Engineer: The target is NADPH oxidoreductase from Hexamita inflata: MKTIIVLFHPAPDKSHRNALIQSHLQQLHNITYHIISQQPFDPIYEQTLLKQFDRIIFQYPLYNYNIPGIGKLYLDAVLDKKLFRNKWLRIIITTGQPRMFYKTKLIQTVFKSWECVSELCGFVFEDPFVLFGLQKESKIIELKKILKR

The starting antibody Fv, with heavy (HC) and light (LC) chains each numbered sequentially, is: VH: EVQLQESGPSLVKPSQTLSLTCSVTGDSVKDLFMSWIRKFPGNKLEYMGYISTSGSTLYHPSLKSRISITRDTSKNQHYLQLSSVTTEDTATYYCANLRLDYWGEGTLVTVSA VL: DIVLTQSPATLSVTPGDSVSLSCRASQSISNSLHWYQQKSHESPRLLIKYASTLESGIPSRFSGSGSGTDFTLSINSVETEDFGMYFCQQSRSELFTFGGGTKLEIK

Structure prediction before any mutation:
């Protein structure tokens, strides 16, 4: 399954947890990493790029229970109700705090928002992956096994 | 509006290859996952597999040695081939998209001597 | 494979009755469970997606609930056009699987 991971991070060089995930997942031959940071992007180029893939993954650190601002700008400009229909969608979220610091219902609200986006754009939505603070590489290895297919 | 239509033989002899065509209108097969599903006598549904937008395939493990799903983007068609059929392959065959919200009308294929 | 077990196999009701159909998954599938109706000589029709989201054009008398392993399709005040087969399907795995179906028939 040809997969693109779009990583949203305003300072990707300073993201230890997202860099760790990338170091594992980019080893897979079916994975293409695409990093969106502070620099401008062309929505038409991005749409053309994403259409080439069977699975689109959006990866980002959770800022104030939400996606980083550049991620929101990207989604508003690039997502379309028709262009990405019948593709797999997954999200990968990292947090600074351990799991015990997050209420289940609040995290589920983030997932619910993505379910709505997925439905609007005609994706098939896969379970979200979250790497909480203090979680180890073993969680990433589990995800790597799922994405290898 | 997307429309899917299966075509092919309704009767196939044991040991032969079953070949079906799915014709797509209202959308392009290059932009869609294309799935094949069959319904056995007794109302059991089996997801047979798909061909992805990149041309990658997934097949049901029980069919892996006998199944081929292909496409021709210039004709806007995708195809199912199932080799070495037996009477247990008698079913109504459907093509569909990945979300399974668009289905063809289905075509009954009987495998009989 | 993720096995979906539907119950009951057959449900006999009078128009106007309210009914619930069950689908149980062999492992957690979160909310990746969808419901289909198939009438005689027709293709399957998507009713409910992601456990509880009603597909466009489907009457509001249909509803879905559940998460994890236990899911329910409910029909409030069954109408004569509702009789037929009902299937659940999971999309948690790339290898989609279907339940064995529930036949809704007139009593």
């Amino acid at each position: 399954m040809k997969t693109i991971i779009v990583l949203f991070h305003p300072a990707p060089d300073k993201s230890h947890r997202n860099a760790l995930i990338q170091s594992h997942l980019q080893q897979l031959h079916n994975i293409t990493y695409h990093i969106i940071s502070q620099q401008p992007f062309d929505p038409i180029y991005e749409q053309t790029l994403l259409k080439q893939f069977d699975r689109i993954i959006f990866q980002y650190p959770l800022y104030n229970y939400n996606i980083p601002g550049i991620g929101k700008l990207y989604l508003d400009a690039v997502l379309d109700k028709k262009l990405f229909r019948n593709k797999w969608l997954r999200i990968i979220i990292t947090t600074g705090q351990p799991r015990m610091f997050y209420k289940t219902k609040l995290i589920q609200t983030v997932f619910k928002s993505w379910e709505c986006v997925s439905e609007l754009c005609g994706f098939v939505f896969e379970d979200p992956f979250v790497l909480f603070g203090l979680q180890k590489e073993s969680k990433i290895i589990e995800l790597k096994k799922i994405l290898k297919r | 509006e997307v429309q899917l239509q299966e075509s092919g033989p309704s009767l196939v002899k044991p040991s032969q290859t079953l070949s079906l065509t799915c014709s797509v209108t209202g959308d392009s097969v290059k932009d869609l996952f294309m799935s094949w599903i069959r319904k056995f006598p007794g109302n059991k549904l089996e997801y047979m597999g798909y061909i992805s937008t990149s041309g990658s395939t997934l097949y049901h493990p029980s069919l892996k040695s006998r199944i081929s799903i292909t496409r021709d983007t210039s004709k806007n068609q995708h195809y199912l081939q199932l080799s070495s059929v037996t009477t247990e392959d008698t079913a109504t065959y459907y093509c569909a998209n990945l979300r399974l919200d668009y289905w063809g009308e289905g075509t009954l294929v009987t495998v009989s001597a | 494979d993720i096995v979906l077990t539907q119950s009951p196999a057959t449900l006999s009701v009078t128009p106007g009755d309210s009914v619930s159909l069950s689908c149980r998954a062999s492992q957690s599938i979160s909310n990746s469970l969808h419901w289909y109706q198939q009438k005689s000589h027709e293709s399957p029709r998507l009713l409910i997606k992601y456990a509880s989201t009603l597909e466009s054009g489907i009457p509001s008398r249909f509803s879905g609930s559940g998460s994890g392993t236990d899911f329910t399709l409910s029909i409030n005040s069954v109408e004569t056009e509702d009789f037929g087969m009902y299937f659940c399907q999971q999309s948690r795995s790339e290898l989609f699987t279907f339940g064995g179906g529930t036949k809704l028939e007139i009593k």

Analyst: All structures and binding changes here are a model's predictions, not observations.

Engineer: What does the first trial, HC D31F + HC N97Y, do?

Analyst: Computed binding holds level, so the starting design remains the current lead. HC Phe31 rests against target Lys51, which the aspartate only grazed. HC Tyr97 still touches target Asn86 but loses the hydrogen bond. The two effects may cancel.

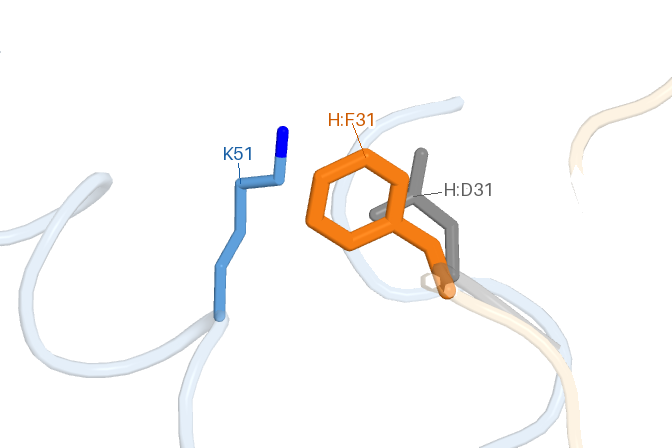
HC D31F near target Lys51, with the old side chain gray, the new one orange and the target blue. In every panel, a dashed line is a polar contact in that particular model; some don't hold up in repeat predictions, and the text doesn't count them.

Engineer: And HC L32G + LC S30D?

Analyst: It comes out about even in the prediction and is not kept. HC Gly32 gives up leucine's contact with target Asn86, and LC Asp30 puts a negative charge beside target Asp127. A new salt bridge from LC Glu94 to target Arg149 may compensate.

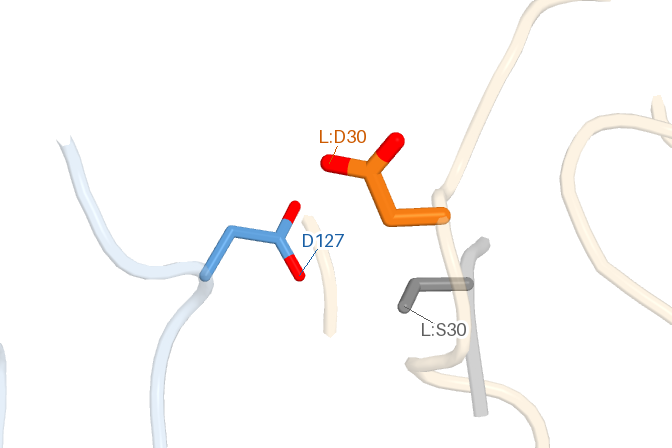
LC S30D beside target Asp127.

Engineer: How about LC S30V + LC N31H + LC K49E?

Analyst: It is far less likely to bind, by the model, and has no reliable pose. LC Asn31 had a hydrogen bond to target Glu115, and LC Lys49 a salt bridge to target Glu119. Facing that acid with another plausibly causes repulsion, though no replacement is tested alone.

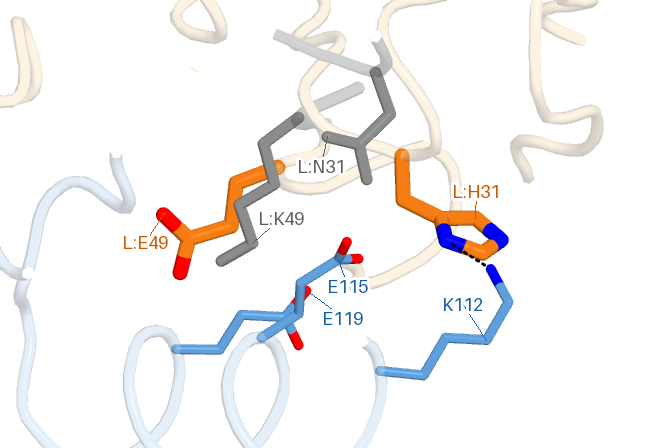
LC K49E + LC N31H with target Lys112, Glu115 and Glu119.

Engineer: What comes of HC D27L + LC E94D?

Analyst: Computed binding goes down. HC Leu27 cannot keep aspartate's salt bridge to target Arg85. The shorter LC Asp94 leaves target Met1 and switches its salt bridge from target Arg55 to Arg149. The net loss of charge pairing may be the cost.

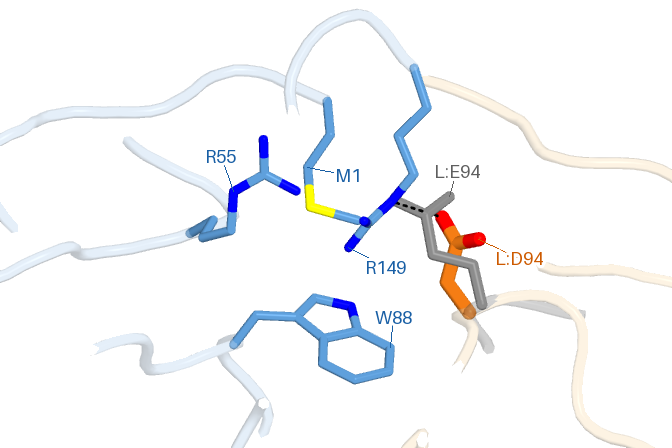
LC E94D among target Met1, Arg55, Trp88 and Arg149.

Engineer: And HC D31Y + HC F33Y?

Analyst: This falls far behind in the prediction, with no dependable placement. HC Phe33 lay against target Asp54, Asn86 and Trp88, where an added hydroxyl may not fit. A ring at HC position 31 was tolerated earlier, which casts suspicion on HC Tyr33 without proving it.

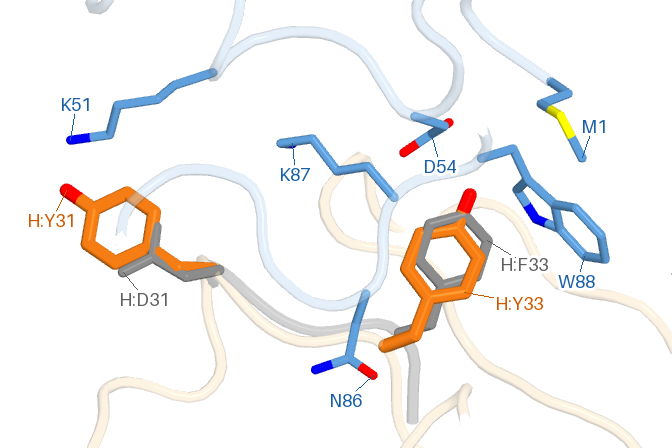
HC F33Y + HC D31Y near target Lys51, Asp54, Asn86 and Trp88.

Engineer: What about HC L32Y + LC S91G?

Analyst: Computed binding is essentially unchanged, and the current lead stays. HC Tyr32 meets target Asn86 as leucine did. LC Ser91 only brushed target Trp88 and Val124, so glycine probably sacrifices little.

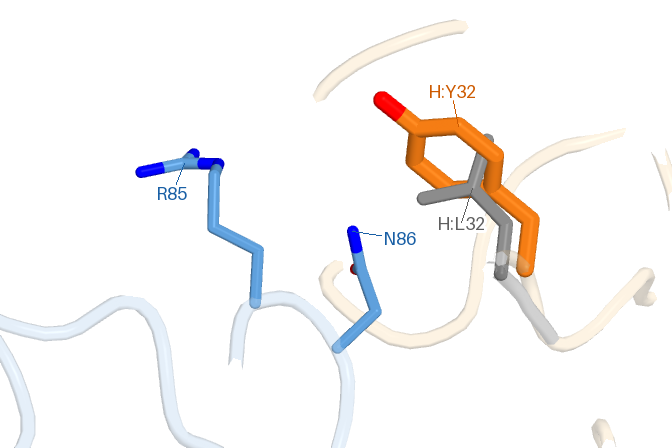
HC L32Y beside target Arg85 and Asn86.

Engineer: How does HC S52K + HC R99T + LC K49N fare?

Analyst: By the model it is much less likely to bind, and its pose is uncertain. HC Ser52 hydrogen-bonded to target Asp54, while HC Arg99 and LC Lys49 both paired with target Glu119. Short neutral replacements presumably leave that glutamate without a countercharge.

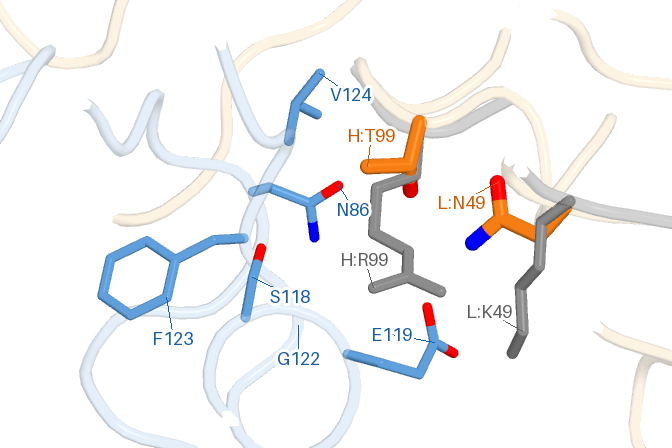
HC R99T + LC K49N, overlaid on the earlier design's pose, near target Asn86, Glu119 and Phe123.

Engineer: And HC S54L + LC R92T?

Analyst: Computed binding drops sharply, leaving no trustworthy pose. Leucine lacks the hydroxyl that HC Ser54 offered target Asp54, and threonine lacks the charge that LC Arg92 offered target Asp127. Either loss could matter.

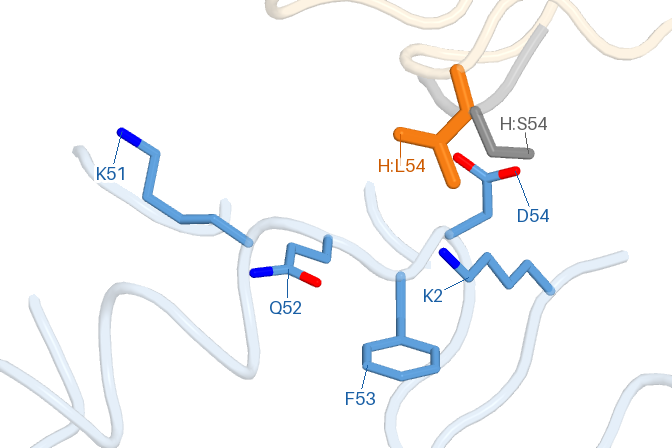
HC S54L near target Lys2 and Asp54.

Engineer: What does HC T53F + HC N97F give?

Analyst: It comes out ahead in the prediction and becomes the current lead. HC Phe53 keeps the backbone hydrogen bond to target Asp54, and HC Phe97 stays against target Asn86. Each loses a side-chain hydrogen bond, so the contacts do not explain the gain.

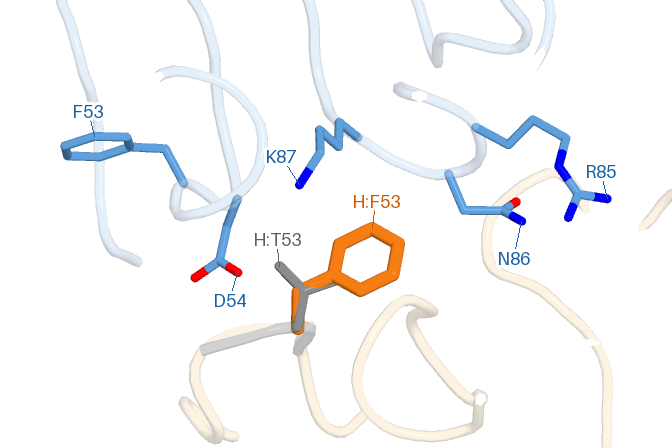
HC T53F near target Asp54, Asn86 and Lys87.

Engineer: How about LC S32K + LC E94D?

Analyst: Computed binding goes up greatly, and both are carried forward. Where serine hardly reached, LC Lys32 lies along target Glu126 and Asp127, forms a salt bridge with the latter and hydrogen-bonds to target Phe125's backbone. LC Ser30 now bonds to target Asp127 too. LC Asp94 keeps a salt bridge to target Arg149 but loses target Met1, Arg55 and Trp88. A long, positive side chain plausibly suits this acidic patch, though the gain belongs to the pair.

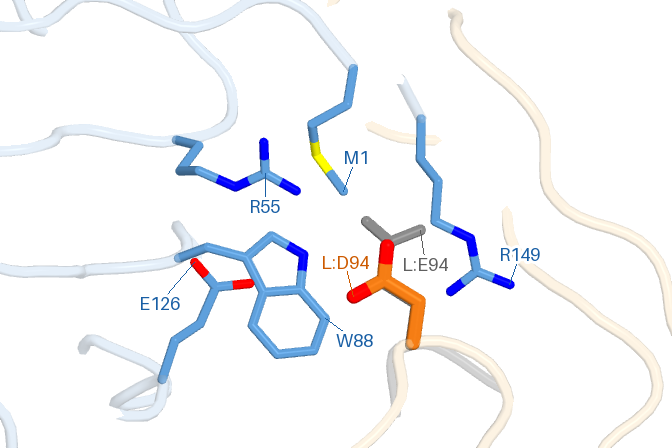
LC E94D with target Met1, Arg55, Trp88, Glu126 and Arg149.

Engineer: And LC S30A + LC K32V?

Analyst: That lands far behind in the prediction, without a credible pose. Neither nonpolar side chain can replace the hydrogen bond and salt bridge to target Asp127, suggesting that this acid needs polar partners.

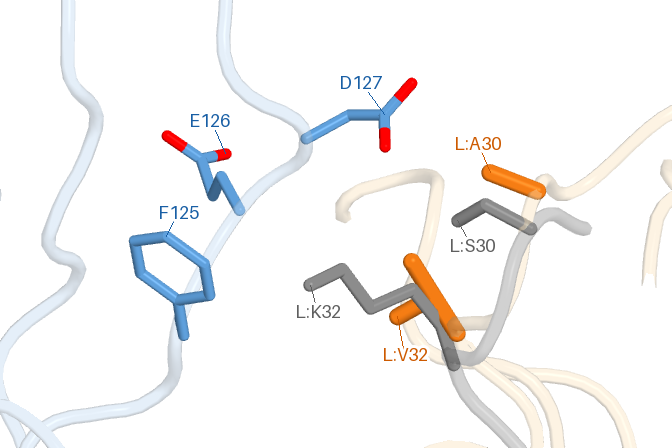
LC K32V + LC S30A beside target Phe125, Glu126 and Asp127.

Engineer: What about HC F53Y + HC L98M + LC R92K?

Analyst: It is more likely to bind, by the model, and becomes the current lead. HC Tyr53 touches target Lys51 as well as Gln52. HC Met98 gains a backbone hydrogen bond to target Asn86 while releasing target Lys87 and Val124. LC Lys92 preserves the salt bridge to target Asp127. The new contacts may outweigh those lost, but the credit cannot be divided.

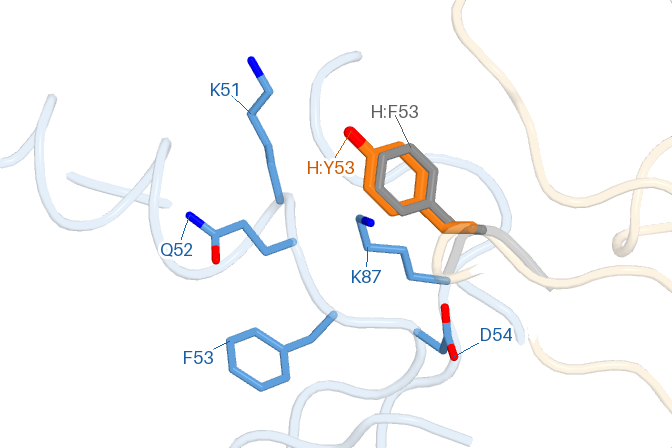
HC F53Y near target Lys51, Gln52 and Asp54.

Engineer: How does HC M98Y + LC S30F do?

Analyst: Computed binding goes down steeply, with no reliable placement. A rigid ring may crowd the spot where flexible HC Met98 met target Asn86 and Trp88, and LC Phe30 cannot supply serine's hydrogen bond to target Asp127.

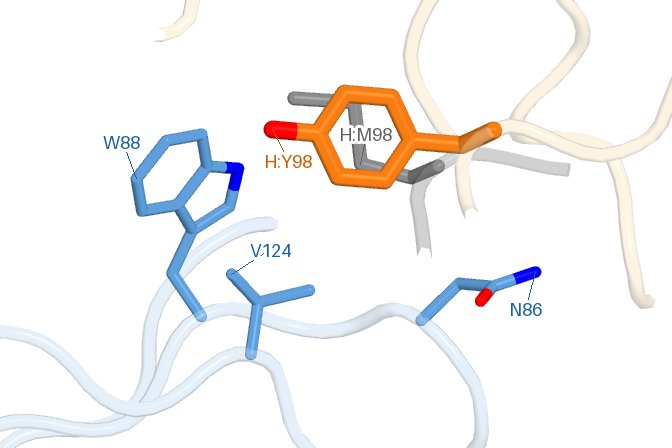
HC M98Y among target Asn86, Trp88 and Val124.

Engineer: And LC K49Y + LC T53I?

Analyst: It comes out behind in the prediction. LC Tyr49, in the framework, still touches target Glu119 but forms no salt bridge. LC position 53 only skims the target either way, so the lost charge is the likelier cause.

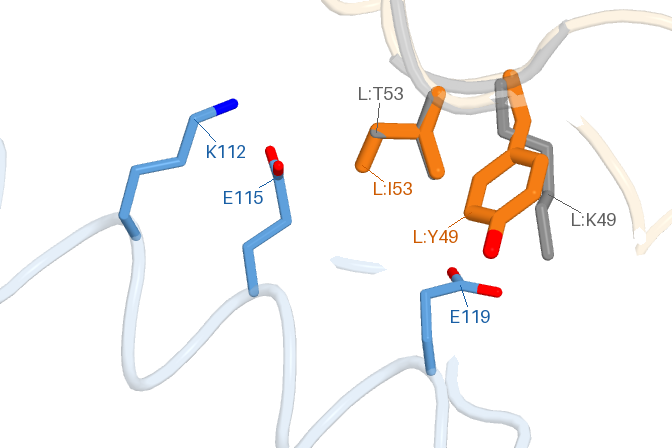
LC K49Y + LC T53I with target Lys112, Glu115 and Glu119.

Engineer: What happens with HC Y53L + HC S54P + LC S91H?

Analyst: The model makes it far less likely to bind. Both HC positions lose their hydrogen bonds to target Asp54; proline has neither a hydroxyl nor a backbone NH to donate. LC His91 gains contact with target Val124, apparently too little to compensate.

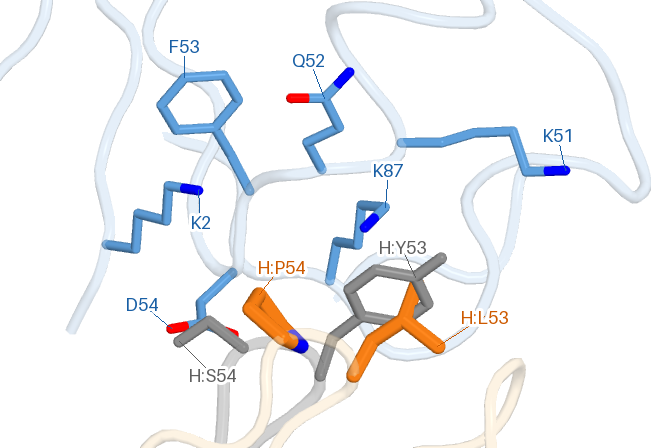
HC Y53L + HC S54P near target Lys2, Lys51 and Asp54.

Engineer: How about HC Y53I + HC F97N + LC D94E?

Analyst: It roughly ties in the prediction, so the current lead stands. HC Ile53 trades target Lys51 and Gln52 for Lys87, keeping its backbone bond to target Asp54. HC Asn97 regains its hydrogen bond to target Asn86, and LC Glu94 its salt bridge to target Arg55. These exchanges seem to balance.

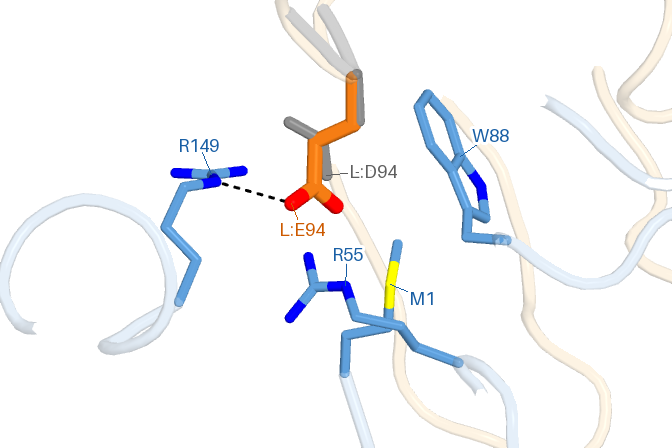
LC D94E among target Met1, Arg55, Trp88 and Arg149.

Engineer: And HC D101S + LC S91K?

Analyst: Computed binding goes down. HC Ser101 loses aspartate's salt bridge to target Arg85, while LC Lys91 brings a charge to the edge of nonpolar target Trp88 and Val124. Both may contribute.

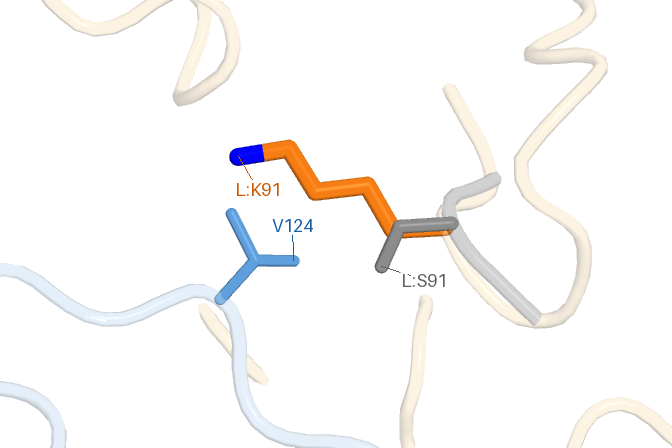
LC S91K beside target Val124.

Engineer: Which design is best overall?

Analyst: The current lead from the twelfth trial, far ahead of the start in the prediction. It carries HC T53Y + HC N97F + HC L98M + LC S32K + LC R92K + LC E94D: VH: EVQLQESGPSLVKPSQTLSLTCSVTGDSVKDLFMSWIRKFPGNKLEYMGYISYSGSTLYHPSLKSRISITRDTSKNQHYLQLSSVTTEDTATYYCAFMRLDYWGEGTLVTVSA VL: DIVLTQSPATLSVTPGDSVSLSCRASQSISNKLHWYQQKSHESPRLLIKYASTLESGIPSRFSGSGSGTDFTLSINSVETEDFGMYFCQQSKSDLFTFGGGTKLEIK

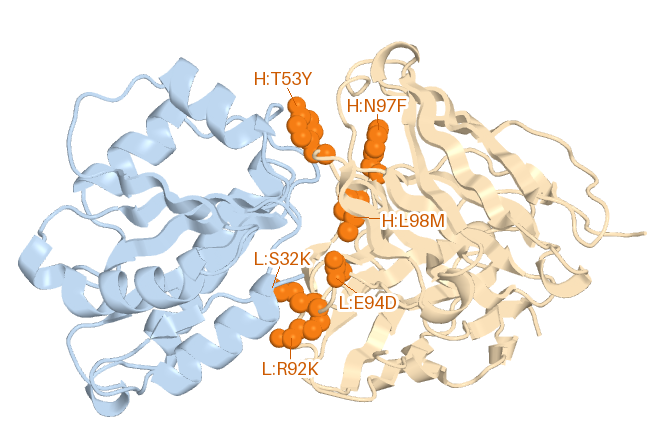
The final complex, with the target pale blue, the binder pale orange and side chains that differ from the start as orange spheres.

Engineer: What does this target want from a binder?

Analyst: The predictions favor matched charges, although every trial combines replacements, so individual roles are inferred. LC Lys32 and LC Lys92 pair with target Asp127, supported by LC Ser30. HC Arg99 and LC Lys49 pair with target Glu119, HC Asp101 with target Arg85, and either acid at LC position 94 with target Arg149.

They also favor small hydrogen-bond donors, HC Ser52 and HC Ser54, around target Asp54, and snug nonpolar contact from HC Phe33 and HC Met98 against target Asn86 and Trp88. HC positions 53 and 97 allow more variety. The predictions argue against removing or reversing those paired charges, putting leucine or proline at HC position 54, or placing tyrosine at HC position 33 or 98.